Client: The target is an ACT domain-containing protein from an Omnitrophica bacterium: MAKCSKGKELIITTENKVGMLAEVTSAITGQGVNISAVCAYSMEGNAIFMLLTSDDKKAKSAAASKGWKVEESDVVVVELADKIGAVKEIADKLKAKGVNLHYIYGTTCTCSPDCASRLVLKAEDSDALVSALK

The starting nanobody is: EVQLVESGGGLVQAGGSLRLSCVASGITISNKIMAWYRQPPGNERDWVATIYDDDTYYADSVKGRFTVSRDNAKNTLYLQMNSLEPEDTATYYCWDNSSDIWGQGTLVTVSS

Computed backbone of the complex, before any changes:
């Protein structure tokens, strides 16, 4: 029912100062790379950017060209039905299978009826996460 | 345990050259993102240069004067610094992206 797939996200760490979201996104899009999901926050004096991109190698090169720390992380991406309780259904499946998440974030889509919102999920074992959501 | 040990710093006259070395242990440095940073006295740590695969990147202030390279057989990262200026005076640090480990630093002093 829910479409899910394994994917890669990038985690870029910078100093926490005004304008870093603009700097990070400009560096990546300046390489012709699309960003389809982002979650950003600050922690312990750093700014953290979790990104899904259309070309991870070019995005890593963009981060490297600015001296930013960049990590790859294995994630699961789930297409989300735009209905009441869609996230709850996913949460119930994970609970039933004993899968603990490290984090989750979502996207929105308003461009067309065929455009789907997505969840990005991180767990210790991506295969277990996929199995739980089938 | 991952360790990075810098060496090659010292006192040099303006216009001179130095080559810094960073010997890594506990990791293999080939194909990794690795970088040099520097911290001028009384200032924040600044990015200098990065190597990723065979590509190199430089801060504008050092472009054309500094060259980062690595020797995979010796597991060593290098920074060749030419045409040194007094403004290049700093403690230079080697950094490995994947482990987020820094070396102890090596001091470079450029006199006029």

Consultant: Every structure and binding effect here is predicted by computer, not measured.

Client: Numbering each chain sequentially, does p.Tyr57His/p.Asn97Gly in the binder leave binding unchanged?

Consultant: No, predicted binding goes down sharply. In the starting binder, CDR2's Tyr57 rests against target Ala64 and Ser65, while CDR3's Asn97 hydrogen-bonds to the backbone of target Val70. The variant has no reliable placement, so its contacts are unknown.

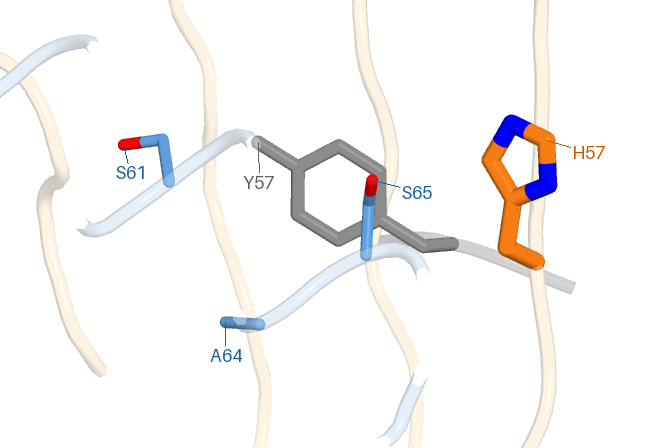
p.Tyr57His beside target Ser61, Ala64 and Ser65, with the old side chain gray, the new orange and the target blue. The close-ups each come from a single predicted structure, whose polar contacts are dashed; the text follows the consensus of the predictions, so the two can differ.

Client: Is it true that p.Tyr57Arg/p.Asn97Pro would leave binding unaffected?

Consultant: No, modelled binding drops steeply, and no credible complex forms. Arginine may be unwelcome beside the target's lysine-rich helix, and proline may distort CDR3 where it meets target Val70.

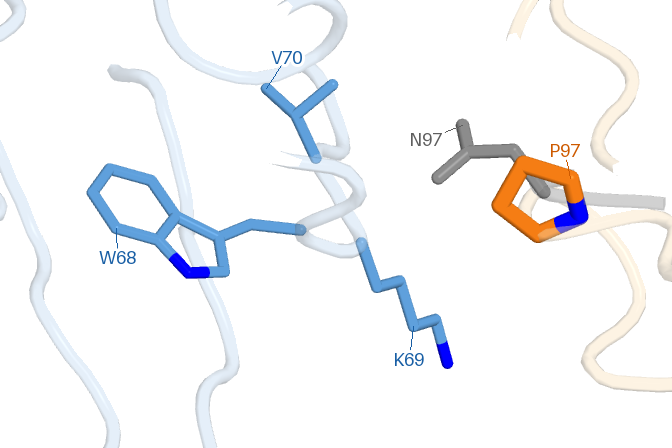
p.Asn97Pro, overlaid on the earlier pose, near target Trp68, Lys69 and Val70.

Client: True or false: with p.Thr50Ile/p.Asp100Gln, the binder no longer binds as well as the incumbent.

Consultant: False; it is predicted to bind better and becomes the incumbent. In CDR2, Ile50 gives up threonine's hydrogen bond to the target's Ala64 backbone but covers more helix, spanning Ser61, Ala64 and Ser65. Those small residues plausibly leave room for a larger nonpolar group. CDR3's Gln100 still touches target Lys69, without aspartate's salt bridge.

The pose also shifts. Binder Tyr37 gains backbone hydrogen bonds to target Ala64 and Ser65, binder Asp55 pairs with target Lys57, and binder Glu44 escapes the like-charged target Glu15.

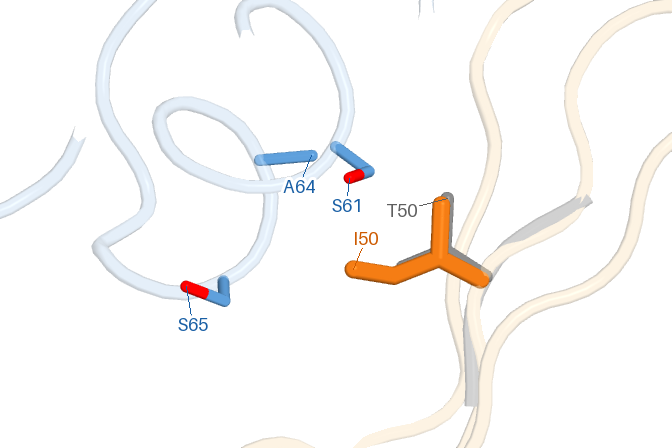
p.Thr50Ile near target Ser61, Ala64 and Ser65, with the old binder overlaid on the new pose.

Client: I'd welcome your opinion on whether p.Ile33Lys/p.Asn97Tyr pushes affinity up or down.

Consultant: Far down, by prediction, with no trustworthy pose. CDR1's Ile33 lies against target Lys60, which could repel another lysine. Tyrosine may be too bulky where binder Asn97 reaches the target's Val70 backbone.

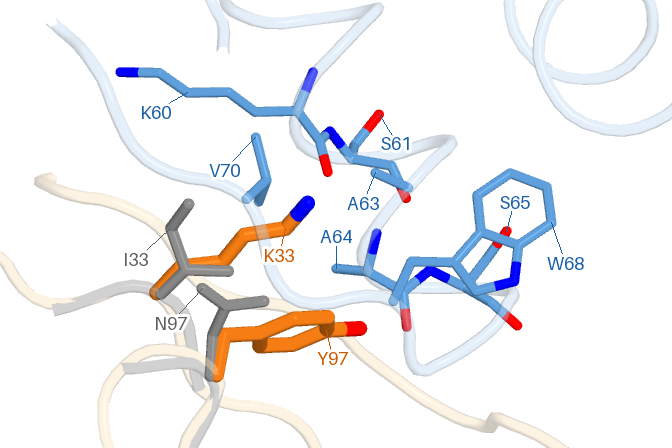
p.Ile33Lys/p.Asn97Tyr, overlaid on the earlier pose, near target Lys60, Trp68 and Val70.

Client: Does p.Ile50Leu/p.Tyr52Trp leave binding intact?

Consultant: No, it badly impairs predicted binding. Binder Leu50 reaches only target Ala64. In CDR2, Trp52 still touches target Lys60 but loses tyrosine's hydrogen bond to it and the contact with target Lys57.

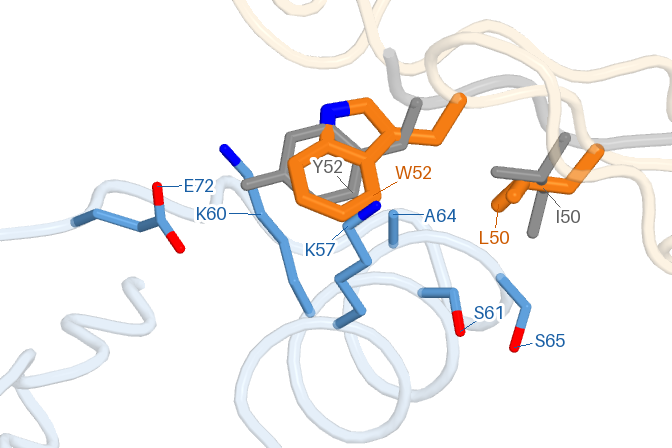
p.Ile50Leu/p.Tyr52Trp beside target Lys57, Lys60 and Ala64.

Client: Does p.Ile50Leu/p.Ser98Tyr leave binding unchanged?

Consultant: No, computed binding goes down. Binder Leu50 keeps target Ser61 and Ala64 but loses Ser65, while CDR3's residue 98 only grazes target Lys69 either way. Leucine's shape may fit the helix less well, though neither mutation is tested alone.

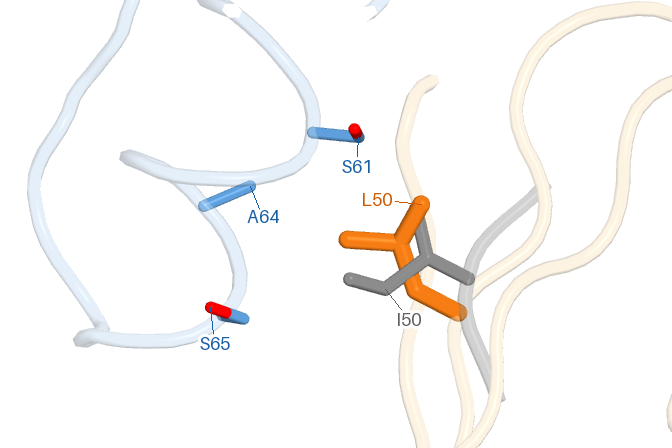
p.Ile50Leu beside target Ser61, Ala64 and Ser65.

Client: Is it true that p.Tyr52Leu/p.Asn97Ser would leave binding unaffected?

Consultant: No, predicted binding rises, and both mutations carry forward. Binder Ser97 gives up asparagine's contact with target Lys69 but hydrogen-bonds to the target backbone at both Trp68 and Val70. Binder Trp95 now meets target Trp68, and binder Gln100 bonds to the target's Gly67 backbone, so a short side chain may let CDR3 settle closer. Binder Leu52 retains only packing against target Lys60.

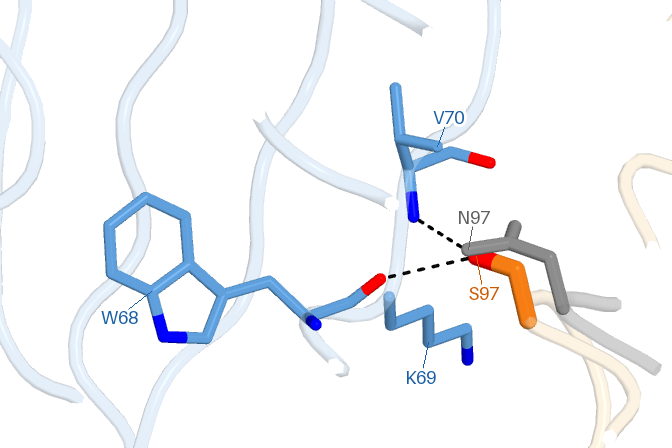
p.Asn97Ser beside target Trp68, Lys69 and Val70.

Client: True or false: p.Ile50Val/p.Asp55Pro binds less well than the incumbent.

Consultant: True, far less well in the model, which cannot place it reliably. Valine shortens the side chain covering target Ala64 and Ser65, and proline removes the CDR2 Asp55 charge that pairs with target Lys57. Either could matter.

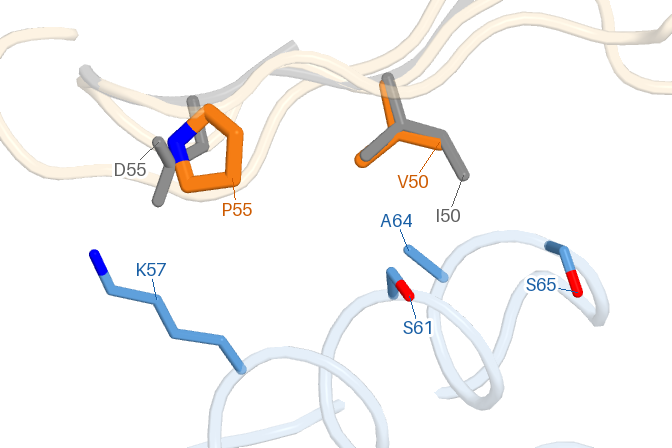
p.Ile50Val/p.Asp55Pro, overlaid on the earlier pose, near target Lys57, Ala64 and Ser65.

Client: In your opinion, does p.Ile50Val/p.Gln100Asp push affinity up or down?

Consultant: Expected affinity goes far down, leaving no convincing complex. Besides the shorter residue 50, the binder loses the glutamine that bonds to the target's Gly67 backbone. Aspartate cannot donate a hydrogen bond, which may matter more than its attraction to target Lys69.

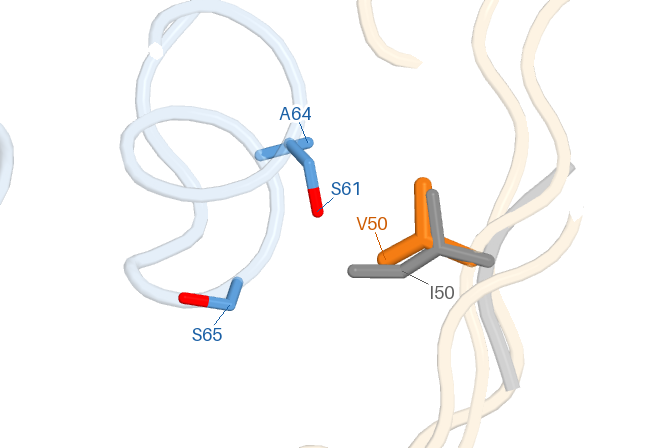
p.Ile50Val beside target Ser61, Ala64 and Ser65.

Client: Does p.Tyr57Phe/p.Ser97Gly leave binding intact?

Consultant: No, predicted binding suffers greatly, despite some new packing elsewhere. Binder Phe57 touches target Ser61 just as tyrosine does. Binder Gly97 makes a backbone-to-backbone hydrogen bond with target Val70 but loses the bond to Trp68. That loss, or a floppier loop, may contribute.

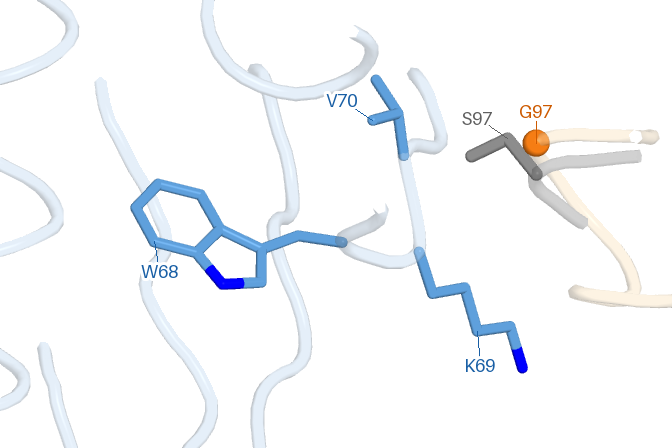
p.Ser97Gly beside target Trp68, Lys69 and Val70.

Client: Does p.Leu52Val/p.Tyr57Trp leave binding unchanged?

Consultant: No, modelled binding goes up, making this the incumbent. Binder Val52 keeps the contact with target Lys60, while binder Trp57 extends from target Ser61 to Lys57, plausibly because a broad ring suits lysine's long hydrocarbon stem. Binder Ile50 also gains packing with target Ser61, and binder Asp53 with target Lys57. The two mutations' contributions cannot be separated.

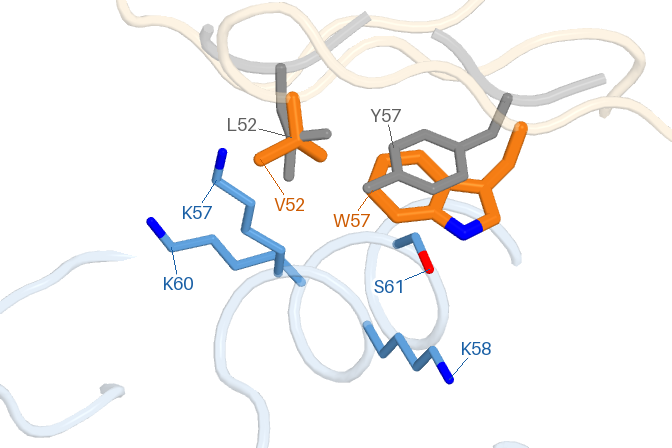
p.Leu52Val/p.Tyr57Trp beside target Lys57, Lys58, Lys60 and Ser61.

Client: Is it true that p.Ile50Thr/p.Ser97Gln would leave binding unaffected?

Consultant: No, predicted binding drops heavily. Binder Thr50 keeps target Ala64 but loses Ser61 and Ser65. Binder Gln97 retains both backbone hydrogen bonds and adds packing against target Lys69 and Val70. Its bulk may displace neighbours, however: binder Ile33 loses target Val70, and binder Gln100 loses its bond to target Gly67.

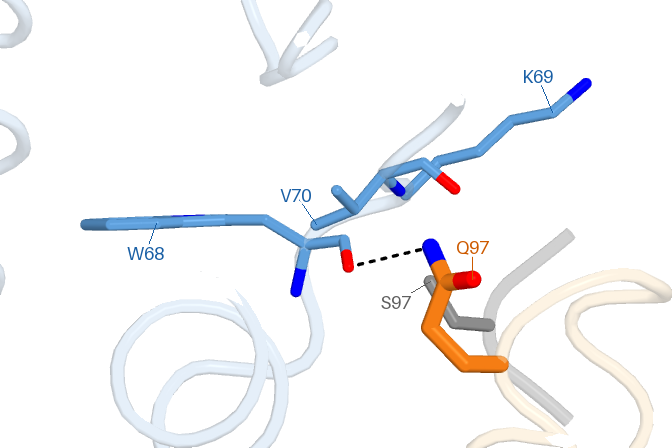
p.Ser97Gln beside target Trp68, Lys69 and Val70.

Client: True or false: with p.Ile33Gly/p.Gln100Asp, binding falls short of the incumbent's.

Consultant: True, by a wide predicted margin, and the placement is uncertain. Glycine removes the side chain lying against target Lys60 and Val70, while aspartate again removes the amide serving the target's Gly67 backbone.

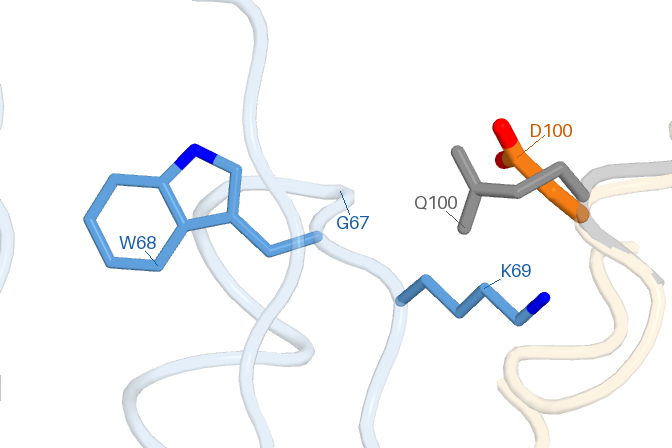
p.Gln100Asp, overlaid on the earlier pose, near target Gly67, Trp68 and Lys69.

Client: Which way do you think p.Ile50His/p.Trp95Phe pushes affinity?

Consultant: Sharply down, as computed, with no dependable pose. Histidine is flatter and more polar than isoleucine and may suit the helix poorly. Phenylalanine may be too small to replace CDR3's Trp95 across target Ala64, Gly67 and Trp68.

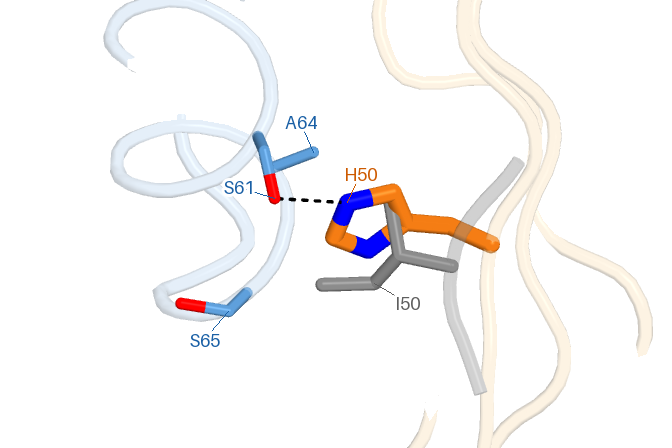
p.Ile50His beside target Ser61, Ala64 and Ser65.

Client: Does p.Ile33Gln/p.Asp55Tyr leave binding intact?

Consultant: No, it severely impairs expected binding, and no clear arrangement emerges. Glutamine puts a polar group where binder Ile33 meets target Lys60 and Val70, and tyrosine cannot keep the salt bridge from binder Asp55 to target Lys57.

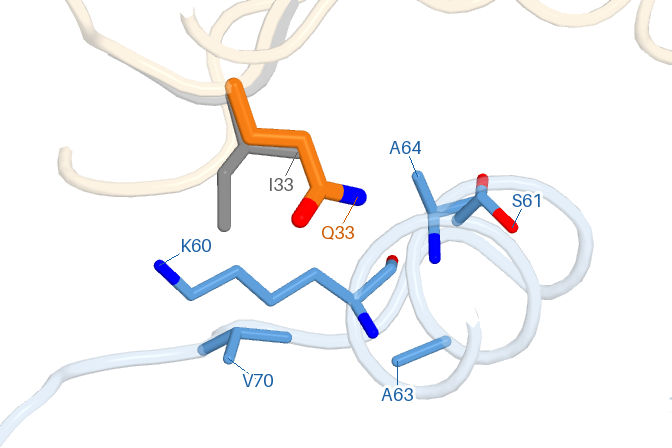
p.Ile33Gln, overlaid on the earlier pose, near target Lys60, Ala64 and Val70.

Client: Does p.Ile33Gly/p.Trp57Tyr leave binding unchanged?

Consultant: No, predicted binding falls a long way, without a reliable pose. Tyrosine offers target Lys57 and Ser61 a smaller ring, but earlier incumbents tolerate it. Losing binder Ile33's packing against target Lys60 and Val70 therefore seems the likelier cause, though that is unproven.

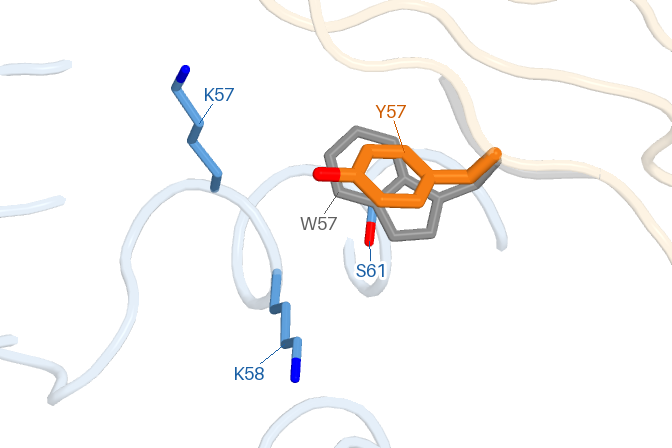
p.Trp57Tyr, overlaid on the earlier pose, near target Lys57, Lys58 and Ser61.

Client: Which design comes out best overall?

Consultant: The one carrying p.Thr50Ile/p.Tyr52Val/p.Tyr57Trp/p.Asn97Ser/p.Asp100Gln, which has a confidently modelled interface and is predicted to bind far better than the start: EVQLVESGGGLVQAGGSLRLSCVASGITISNKIMAWYRQPPGNERDWVAIIVDDDTWYADSVKGRFTVSRDNAKNTLYLQMNSLEPEDTATYYCWDSSSQIWGQGTLVTVSS

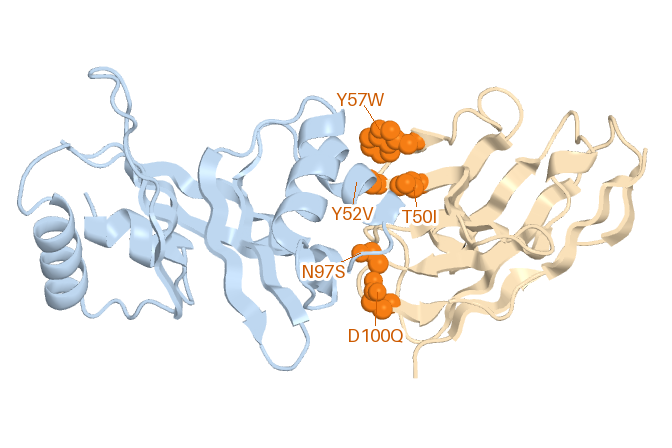
The final complex, with the target pale blue, the binder pale orange and side chains that differ from the start as orange spheres.

Client: What does this target want from a binder?

Consultant: Along the target's helix, the predictions favor nonpolar coverage: binder Ile33 and a compact Val52 against target Lys60, binder Ile50 across target Ser61, Ala64 and Ser65, and binder Trp57 against target Lys57 and Ser61. The binder's acidic Asp53 and Asp55 pair with target Lys57, while framework Tyr37 supplies hydrogen bonds and framework Trp47 adds packing.

From target Gly67 to Val70, they favor neutral side chains that hydrogen-bond to the backbone, namely the binder's small Ser97 and longer Gln100, beside the broad ring of its Trp95.

Because the mutations come in pairs, each preference is an inference. With that caution, the predictions argue against replacing binder Ile50, even with leucine or valine, putting glycine or polar residues at 33, removing the acid at 55, restoring it at 100, or placing glycine, proline or bulky residues at 97.